The target was a putative toxin-antitoxin system toxin component of the PIN family, from Bacteria candidate phyla.

Target sequence: MRVVFDTNILISAFLWQKRLKLIYQAIRQNQLTPCFTKETWDEFLRALAYPKFKKQILKIGIAPDEITRLITSRYYFIPLTPEISVIKDDPSDNNILSAALVTKSEFIISGDRHLLSLKKFVDIPILSPQQFLKRFKKSKTQK

Starting antibody Fv, numbered sequentially along each chain: VH: QVQLQQSDAELVKPGASVKISCKASGYTFTNNFMHWVKQKPEQGLEWIGYIDPWDGTTKYNEKFKGKATLTADKSSSTAYMQLNSLTSEDSAVYFCKMNDVGYWGQGTTLTVSS VL: DIVMTQSQKFMSTSLGNRVSVTCKASQNIQTLLAWFQQKPGQSPKTLIYSASFRDSGVPDRFTGSGSGTDFTLTINNVQSEDLAEYFCQQFYTDPTTFGGGTKLEIK

The predicted pose of the binder on its target:
């Protein structure tokens, strides 16, 4: 299952012992394929260096390159991005939408209110992490 | 492999209704949208609407509101389109289609004839 | 509604030639356009999505270009199996709409 994540959601799945931990396990088990373009991958790498995430990474004892190695061993990457402007004055959100389109992702997972208000983009549902986990658990039982 | 198997061709009288089926396999039915498209010879393609099988949410082209009704059965992975009050203008090939960019069904020919 | 115009209804070419099928949108649709191929008696098949991205299994002699309102499908080294009708579709806004089609004939 190919999925585009909001950068903060994906990092949080690796760093905190909560419901998002199931997303980390699903990626590790090849049940989810995180999708990126150059723009969304570069943003993910920058975000891993933010003080709040770097501090949590050190606390739990995971090396940052361990996170990136797991993702790059599982991810689907397309370096070229379609130029789209769906959300006014928000390049980060538009990059997420472009990544989902070009990678033909099945879902977009975000906590961002602007993305969530769209409900879907080009037949790609935009879900909160909680909404996604509900669908993901049901998809596993229907297989 | 993804497959969309549509019901057989229909020959019906004006004023009747018809229900065309589209059985999906090879993917998770409830995670993808199902679209319906009308094709008339020499007139091209028209979008009818979609259904989200997850929650039954539908959206229709204004031209087909009242003409078409879209439903889905999760248990059989089957989408349905009912066409009402048929006229000769409804004679066409109808396709189901997985998402905006996805697989197409084989088509169902509808002939409305007196 | 967004009108998609394919001004050439018929095109004729020879094997190995290059042809270009054009599609014009009545308003800016950015890159949210797909191209489909429909062979006689068959259902449509996706060729290009998001203006320039080839769908899986599509030969690289098919290329898509353009953004905004003007889009082109280019077929290089035309083969006999390319005998088909070619449609564009915008998915920028609902209702999604299709071009009228361009029939390619090979002589």
């Amino acid at each position: 299952m190919r999925v585009v994540f909001d950068t903060n959601i994906l990092i949080s799945a690796f760093l905190w012992q909560k419901r998002l931990k199931l997303i980390y396990q699903a990626i590790r088990q090849n049940q989810l394929t995180p999708c990126f373009t150059k723009e969304t991958w570069d943003e993910f790498l920058r975000a891993l260096a933010y003080p709040k995430f770097k501090k949590q990474i050190l606390k739990i004892g995971i090396a940052p390159d361990e996170i990136t190695r797991l993702i790059t061993s599982r991810y689907y990457f397309i370096p070229l991005t379609p130029e789209i402007s769906v959300i006014k004055d928000d390049p980060s959100d538009n990059n997420i939408l472009s990544a989902a389109l070009v990678t033909k992702s099945e879902f977009i997972i975000s906590g961002d209110r602007h993305l969530l208000s769209l409900k879907k983009f080009v037949d790609i549902p935009i879900l909160s992490p909680q909404q996604f986990l509900k669908r993901f658990k049901k998809s596993k039982t229907q297989k | 492999q993804v497959q969309l198997q549509q019901s057989d061709a229909e020959l019906v009288k004006p004023g009747a209704s018809v229900k065309i089926s589209c059985k999906a396999s090879g993917y998770t039915f409830t995670n993808n949208f199902m679209h319906w498209v009308k094709q008339k010879p020499e007139q091209g393609l028209e979008w009818i609407g979609y259904i989200d099988p997850w929650d039954g949410t539908t959206k229709y082209n204004e031209k087909f509101k009242g003409k078409a009704t879209l439903t889905a059965d999760k248990s059989s992975s089957t989408a349905y389109m009912q066409l009402n009050s048929l006229t000769s203008e409804d004679s066409a090939v109808y396709f189901c289609k997985m998402n905006d960019v996805g697989y197409w069904g084989q088509g169902t020919t509808l002939t409305v004839s007196s | 509604d967004i009108v998609m115009t394919q001004s050439q209804k018929f095109m004729s070419t020879s094997l190995g030639n290059r042809v270009s099928v054009t599609c014009k949108a009545s308003q800016n649709i950015q890159t949210l356009l797909a191209w489909f191929q429909q062979k006689p008696g068959q259902s449509p098949k996706t060729l290009i999505y998001s203006a320039s991205f080839r769908d899986s299994g599509v030969p690289d002699r098919f290329t898509g270009s353009g953004s905004g309102t003007d889009f082109t499908l280019t077929i290089n080294n035309v083969q006999s199996e390319d005998l088909a009708e070619y449609f564009c579709q915008q998915f920028y806004t609902d209702p999604t709409t299709f071009g009228g089609g361009t029939k390619l004939e090979i002589k």

All structures and outcomes below are computational predictions, and none was measured in an experiment.

## Mutant 1

With heavy Phe33Leu and light Ser50Tyr, the mutant scored far below the starting design. In CDR-H1, Phe33 had rested against target Lys120, Asp123 and Pro125; in CDR-L2, Ser50 had touched target Leu101. No reliable complex emerged, so lost aromatic surface and added bulk both remained possible causes.

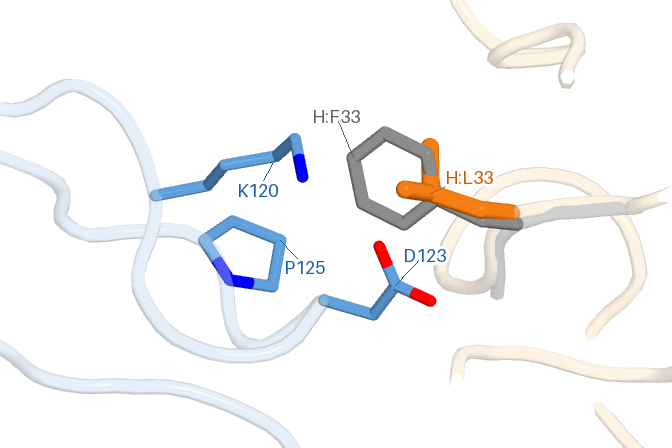
Heavy Phe33Leu overlaid on the earlier pose near target Lys120, Asp123 and Pro125, with the old side chain gray, the new orange and target residues blue. Dashes in these pictures mark polar contacts in a single prediction; the text goes by what most predictions agree on, which may be fewer bonds.

## Mutant 2

Heavy Trp54Leu with light Thr31Glu underperformed badly in silico, and its placement was uncertain. Leucine may have covered too little of target Arg135 and Lys138, where the CDR-H2 tryptophan had lain. Alternatively, glutamate may have been repelled by target Glu83, which Thr31 in CDR-L1 had grazed.

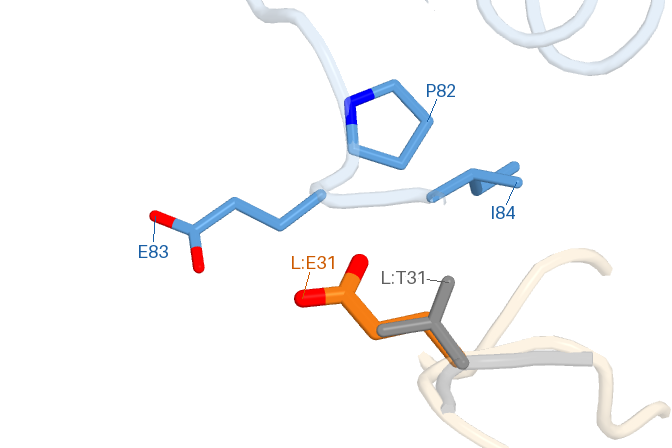
Light Thr31Glu near target Pro82, Glu83 and Ile84.

## Mutant 3

Combining heavy Asp52Glu and light Thr31Val scored above the starting design, and this mutant became the running best. Heavy Asp52 had hardly reached target Arg135, whereas glutamate, one methylene longer, formed a salt bridge with it. Light Val31 stayed as peripheral as threonine, making the bridge the likelier explanation.

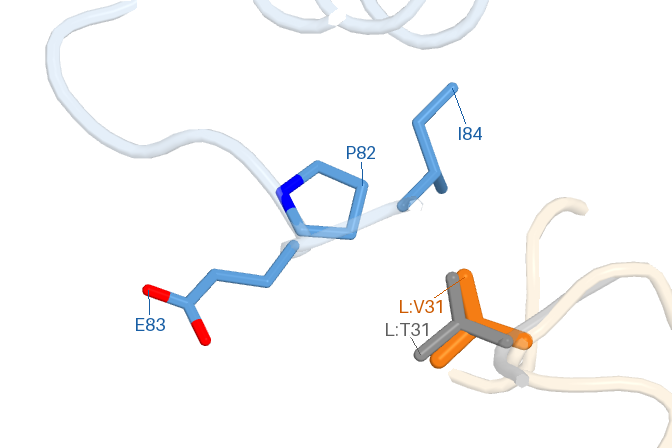
Light Thr31Val near target Pro82, Glu83 and Ile84.

## Mutant 4

The CDR-L1 pair, light Gln30Asp and Leu32Lys, was far inferior to the running best by the score and yielded no dependable model. Gln30 had touched target Ile84 and hydrogen-bonded to the Ser85 backbone, while Leu32 had met target Phe121. Aspartate may have been too short, or lysine too polar.

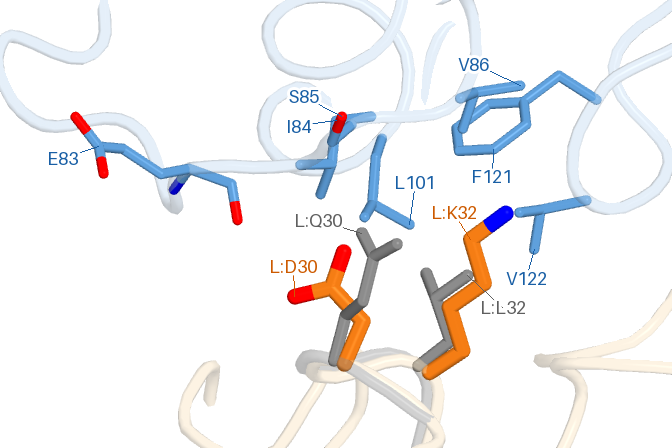
Light Gln30Asp and Leu32Lys overlaid on the earlier pose near target Ile84, Ser85 and Phe121.

## Mutant 5

Light Phe53Trp and Phe91Trp together scored far below the running best. Phe53 in CDR-L2 had contacted target Pro82 and Val102, and Phe91 in CDR-L3 target Val122. Either larger ring might have crowded these nonpolar contacts, but the pose was too uncertain to tell.

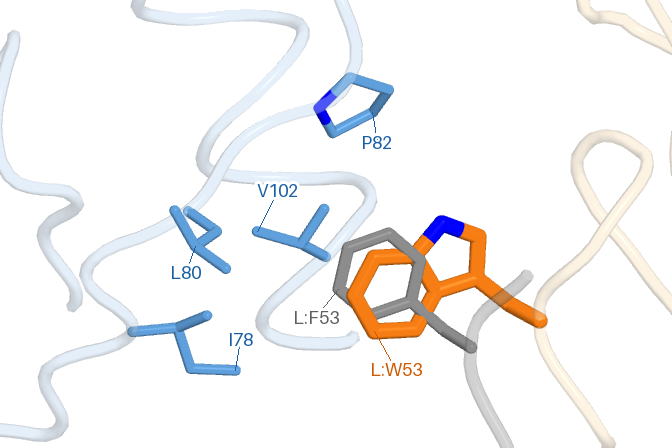
Light Phe53Trp near target Leu80, Pro82 and Val102.

## Mutant 6

A mutant carrying light Phe53Tyr and Asp55Glu scored about level with the running best and was not retained. Tyr53 preserved the ring contacts and added a hydrogen bond to the backbone of target Leu80. Glu55 maintained the salt bridge to target Lys104. The extra bond brought no evident net benefit.

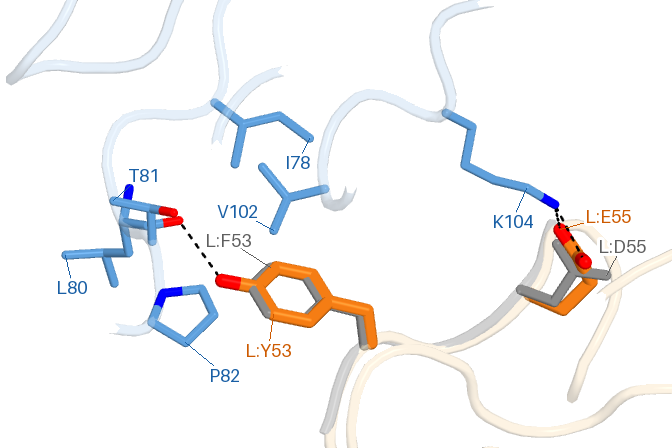
Light Phe53Tyr and Asp55Glu near target Leu80, Pro82, Val102 and Lys104.

## Mutant 7

Heavy Phe33Asp plus Tyr50Asp underperformed the running best by a wide margin in silico. Both rings had touched target Lys120. Asp33 formed a salt bridge there, but both new carboxylates lay near target Asp123, suggesting repulsion. The pose shifted, breaking the bridge from heavy Glu52 to target Arg135 and the packing of light Leu32 against target Phe121.

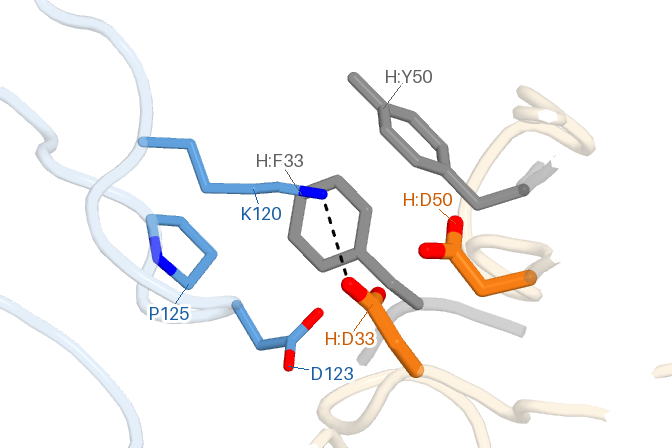
Heavy Phe33Asp and Tyr50Asp near target Lys120, Asp123 and Pro125.

## Mutant 8

By the score, heavy Phe33Arg with light Ser50Phe was greatly inferior to the running best. No convincing complex was modelled. Arginine might have complemented target Asp123, but it replaced a flat ring and brought positive charge toward target Lys120. Phenylalanine may also have been too bulky beside target Leu101.

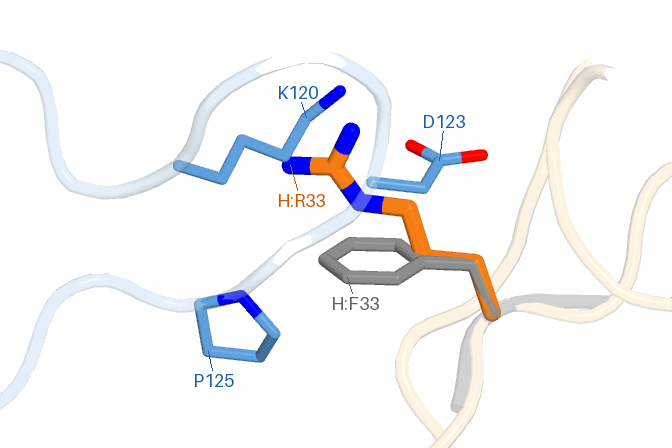
Heavy Phe33Arg overlaid on the earlier pose near target Lys120, Asp123 and Pro125.

## Mutant 9

Pairing heavy Phe33Lys with light Gln30Tyr scored far below the running best and left the docking unresolved. The mutant lacked both the ring against target Pro125 and the amide that had bonded to target Ser85; either loss could have mattered.

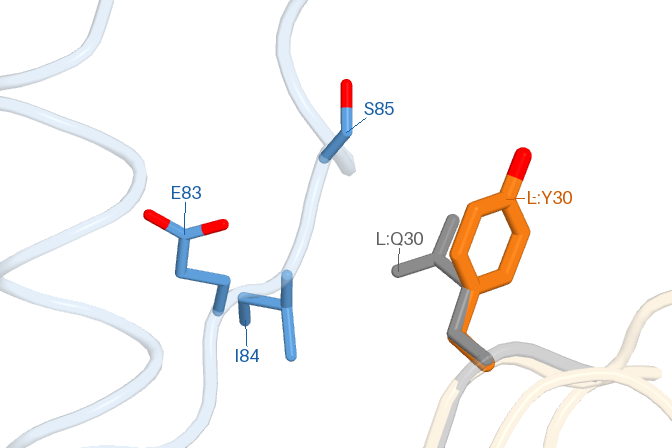
Light Gln30Tyr overlaid on the earlier pose near target Glu83, Ile84 and Ser85.

## Mutant 10

Two CDR-L3 swaps, light Phe91Tyr and Pro95Ser, outperformed the running best in silico and were carried forward. Tyr91 contacted target Leu101 as well as Val122, and light Leu32 gained both contacts too. Light Asp94 formed a salt bridge with target Lys120, while heavy Tyr50 lost its packing there. Neither proline nor serine touched the target steadily, although removing proline may have let the loop adjust.

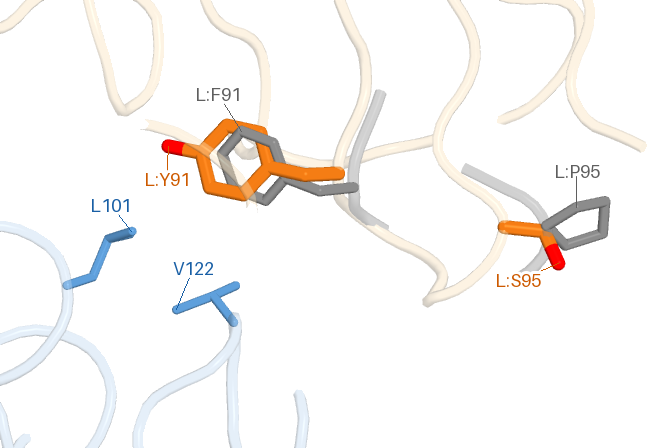
Light Phe91Tyr and Pro95Ser, with target Leu101 and Val122.

## Mutant 11

Heavy Asn32Arg with light Ser50Gly was superior by the score and became the running best. In CDR-H1, Asn32 had only brushed target Glu106; the longer, positive arginine lay against it and formed a salt bridge. Light Gly50 gave up most contact with target Leu101. Heavy Asp100 gained packing against target Val122, and light Phe53 lost it at target Leu80. The bridge plausibly helped, though neither swap was tested alone.

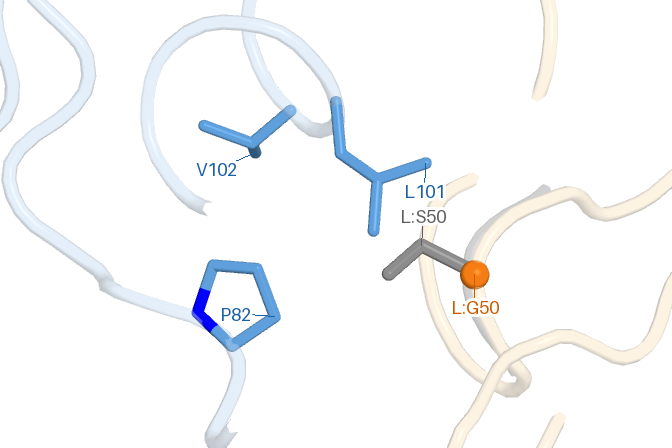
Light Ser50Gly near target Pro82, Leu101 and Val102.

## Mutant 12

With light Leu32Gly and Phe53Ala, the design scored far below the running best and had no trustworthy pose. Leu32 had covered target Leu101, Phe121 and Val122, and Phe53 target Pro82 and Val102. Truncating both probably removed too much hydrophobic contact.

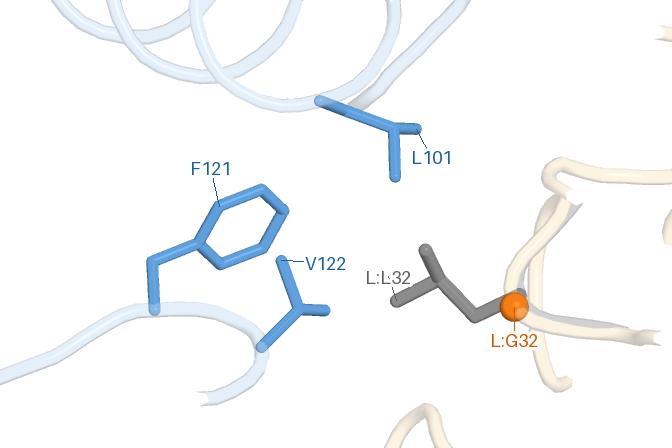
Light Leu32Gly overlaid on the earlier pose near target Leu101, Phe121 and Val122.

## Mutant 13

Heavy Tyr50Phe and light Tyr49Phe performed much like the running best in silico and were not kept. Heavy position 50 still only skimmed target Lys120. Light Phe49, in the framework, lost the hydrogen bond to the target Val102 backbone but still lay against Val102 and Lys104. Its ring apparently mattered more than the hydroxyl.

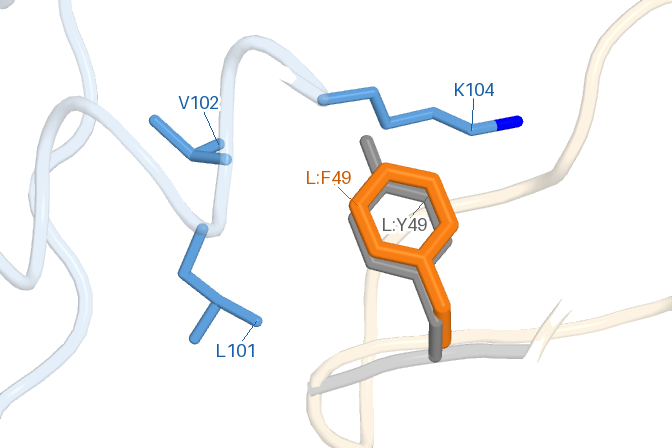
Light Tyr49Phe near target Leu101, Val102 and Lys104.

## Mutant 14

The score was essentially unchanged by heavy Thr30Ser and Tyr50Arg, so the running best stood. Like threonine, Ser30 was marginal, grazing target Arg135 and now Gln142. Arg50 replaced a faint contact with a positive charge near target Lys120, without an apparent net penalty.

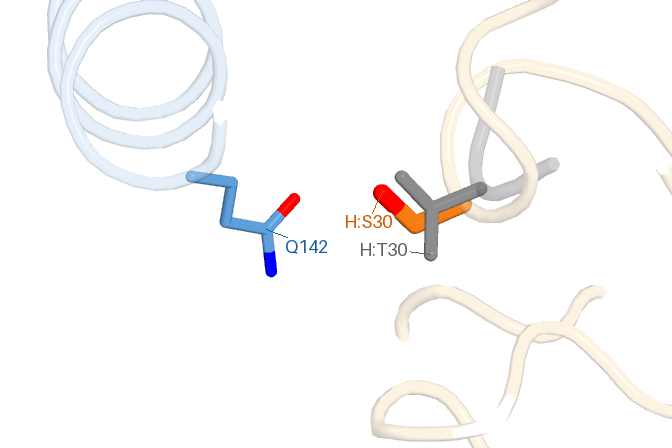
Heavy Thr30Ser near target Gln142.

## Mutant 15

Heavy Arg32Gly together with Phe33Gly was far inferior to the running best by the score. The bridge to target Glu106 and the ring contacts with target Lys120, Asp123 and Pro125 disappeared. Heavy Glu52 switched from target Arg135 to Lys120, which light Asp94 released. New hydrogen bonds from heavy Tyr50 and Asp100 evidently did not compensate.

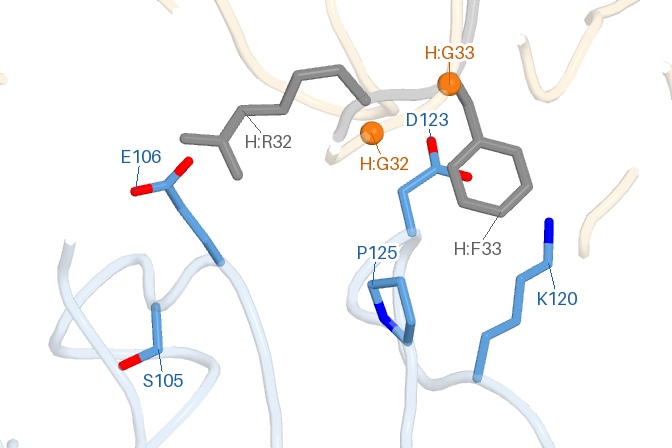
Heavy Arg32Gly and Phe33Gly near target Glu106, Lys120, Asp123 and Pro125.

## Mutant 16

In silico, light Gln30Leu with Tyr49Arg substantially underperformed the running best. Leucine could not reproduce the hydrogen bond to target Ser85. Arg49 still touched target Lys104, itself positive, but lost both packing and hydrogen bonding at Val102. Heavy Asn31 also lost its hydrogen bond to target Glu106.

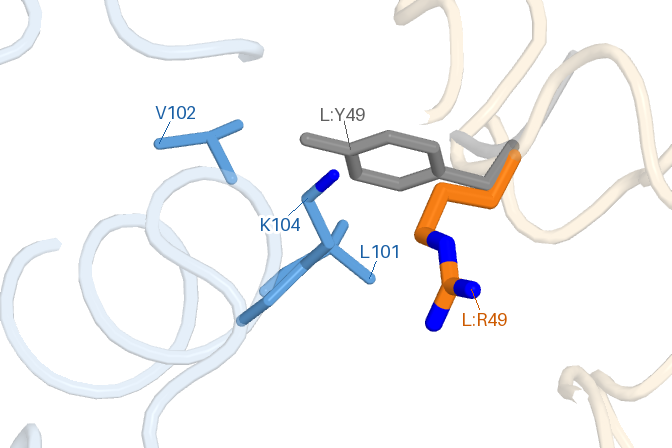
Light Tyr49Arg near target Leu101, Val102 and Lys104.

## Mutant 17

Heavy Asn31Phe and light Phe53Val scored on a par with the running best and were not adopted. Heavy Phe31 gave up the hydrogen bond to target Glu106, kept contact with Phe107 and reached Met1, Arg135 and Ser139. Light Val53 lost target Pro82 and scarcely met Val102. A gain at one site may have offset a loss at the other.

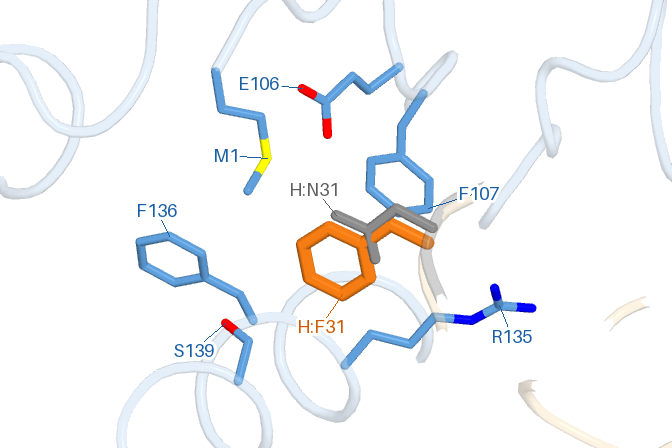
Heavy Asn31Phe near target Met1, Glu106, Phe107, Arg135 and Ser139.

## Final design and target preferences

Mutant 11 was the best overall, scoring far above the start with a confidently predicted interface. It carried heavy Asn32Arg and Asp52Glu, and light Thr31Val, Ser50Gly, Phe91Tyr and Pro95Ser.

Final sequence: VH: QVQLQQSDAELVKPGASVKISCKASGYTFTNRFMHWVKQKPEQGLEWIGYIEPWDGTTKYNEKFKGKATLTADKSSSTAYMQLNSLTSEDSAVYFCKMNDVGYWGQGTTLTVSS VL: DIVMTQSQKFMSTSLGNRVSVTCKASQNIQVLLAWFQQKPGQSPKTLIYGASFRDSGVPDRFTGSGSGTDFTLTINNVQSEDLAEYFCQQYYTDSTTFGGGTKLEIK

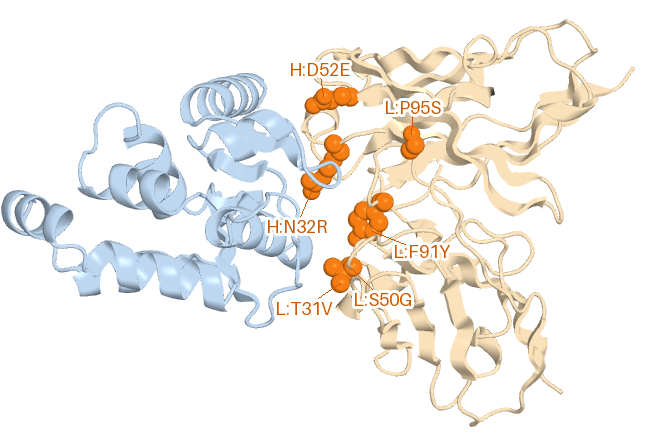
The final complex, with the target pale blue, the binder pale orange and side chains differing from the start as orange spheres.

Because swaps came in pairs, preferences at single positions remained inferences. The predictions favored nonpolar cover for target Leu101, Val102, Phe121 and Val122, supplied by light Leu32 and rings at light 49, 53 and 91. They also favored aromatic heavy Phe33 over target Lys120, Asp123 and Pro125, and heavy Trp54 against target Arg135 and Lys138.

Around these contacts, the favored charges complemented the target: heavy Arg32 for Glu106, heavy Glu52 for Arg135, light Asp94 for Lys120 and either acid at light 55 for Lys104. Light Gln30 hydrogen-bonded to the target Ser85 backbone, while heavy His35, Asn99 and Asp100 engaged target Asp123 throughout the best designs' interface.

The predictions disfavored mutants that replaced heavy Phe33, light Gln30 or light Leu32, put an aromatic at light 50 or arginine at light 49, introduced tryptophan at both light 53 and 91, or added acids beside target Asp123.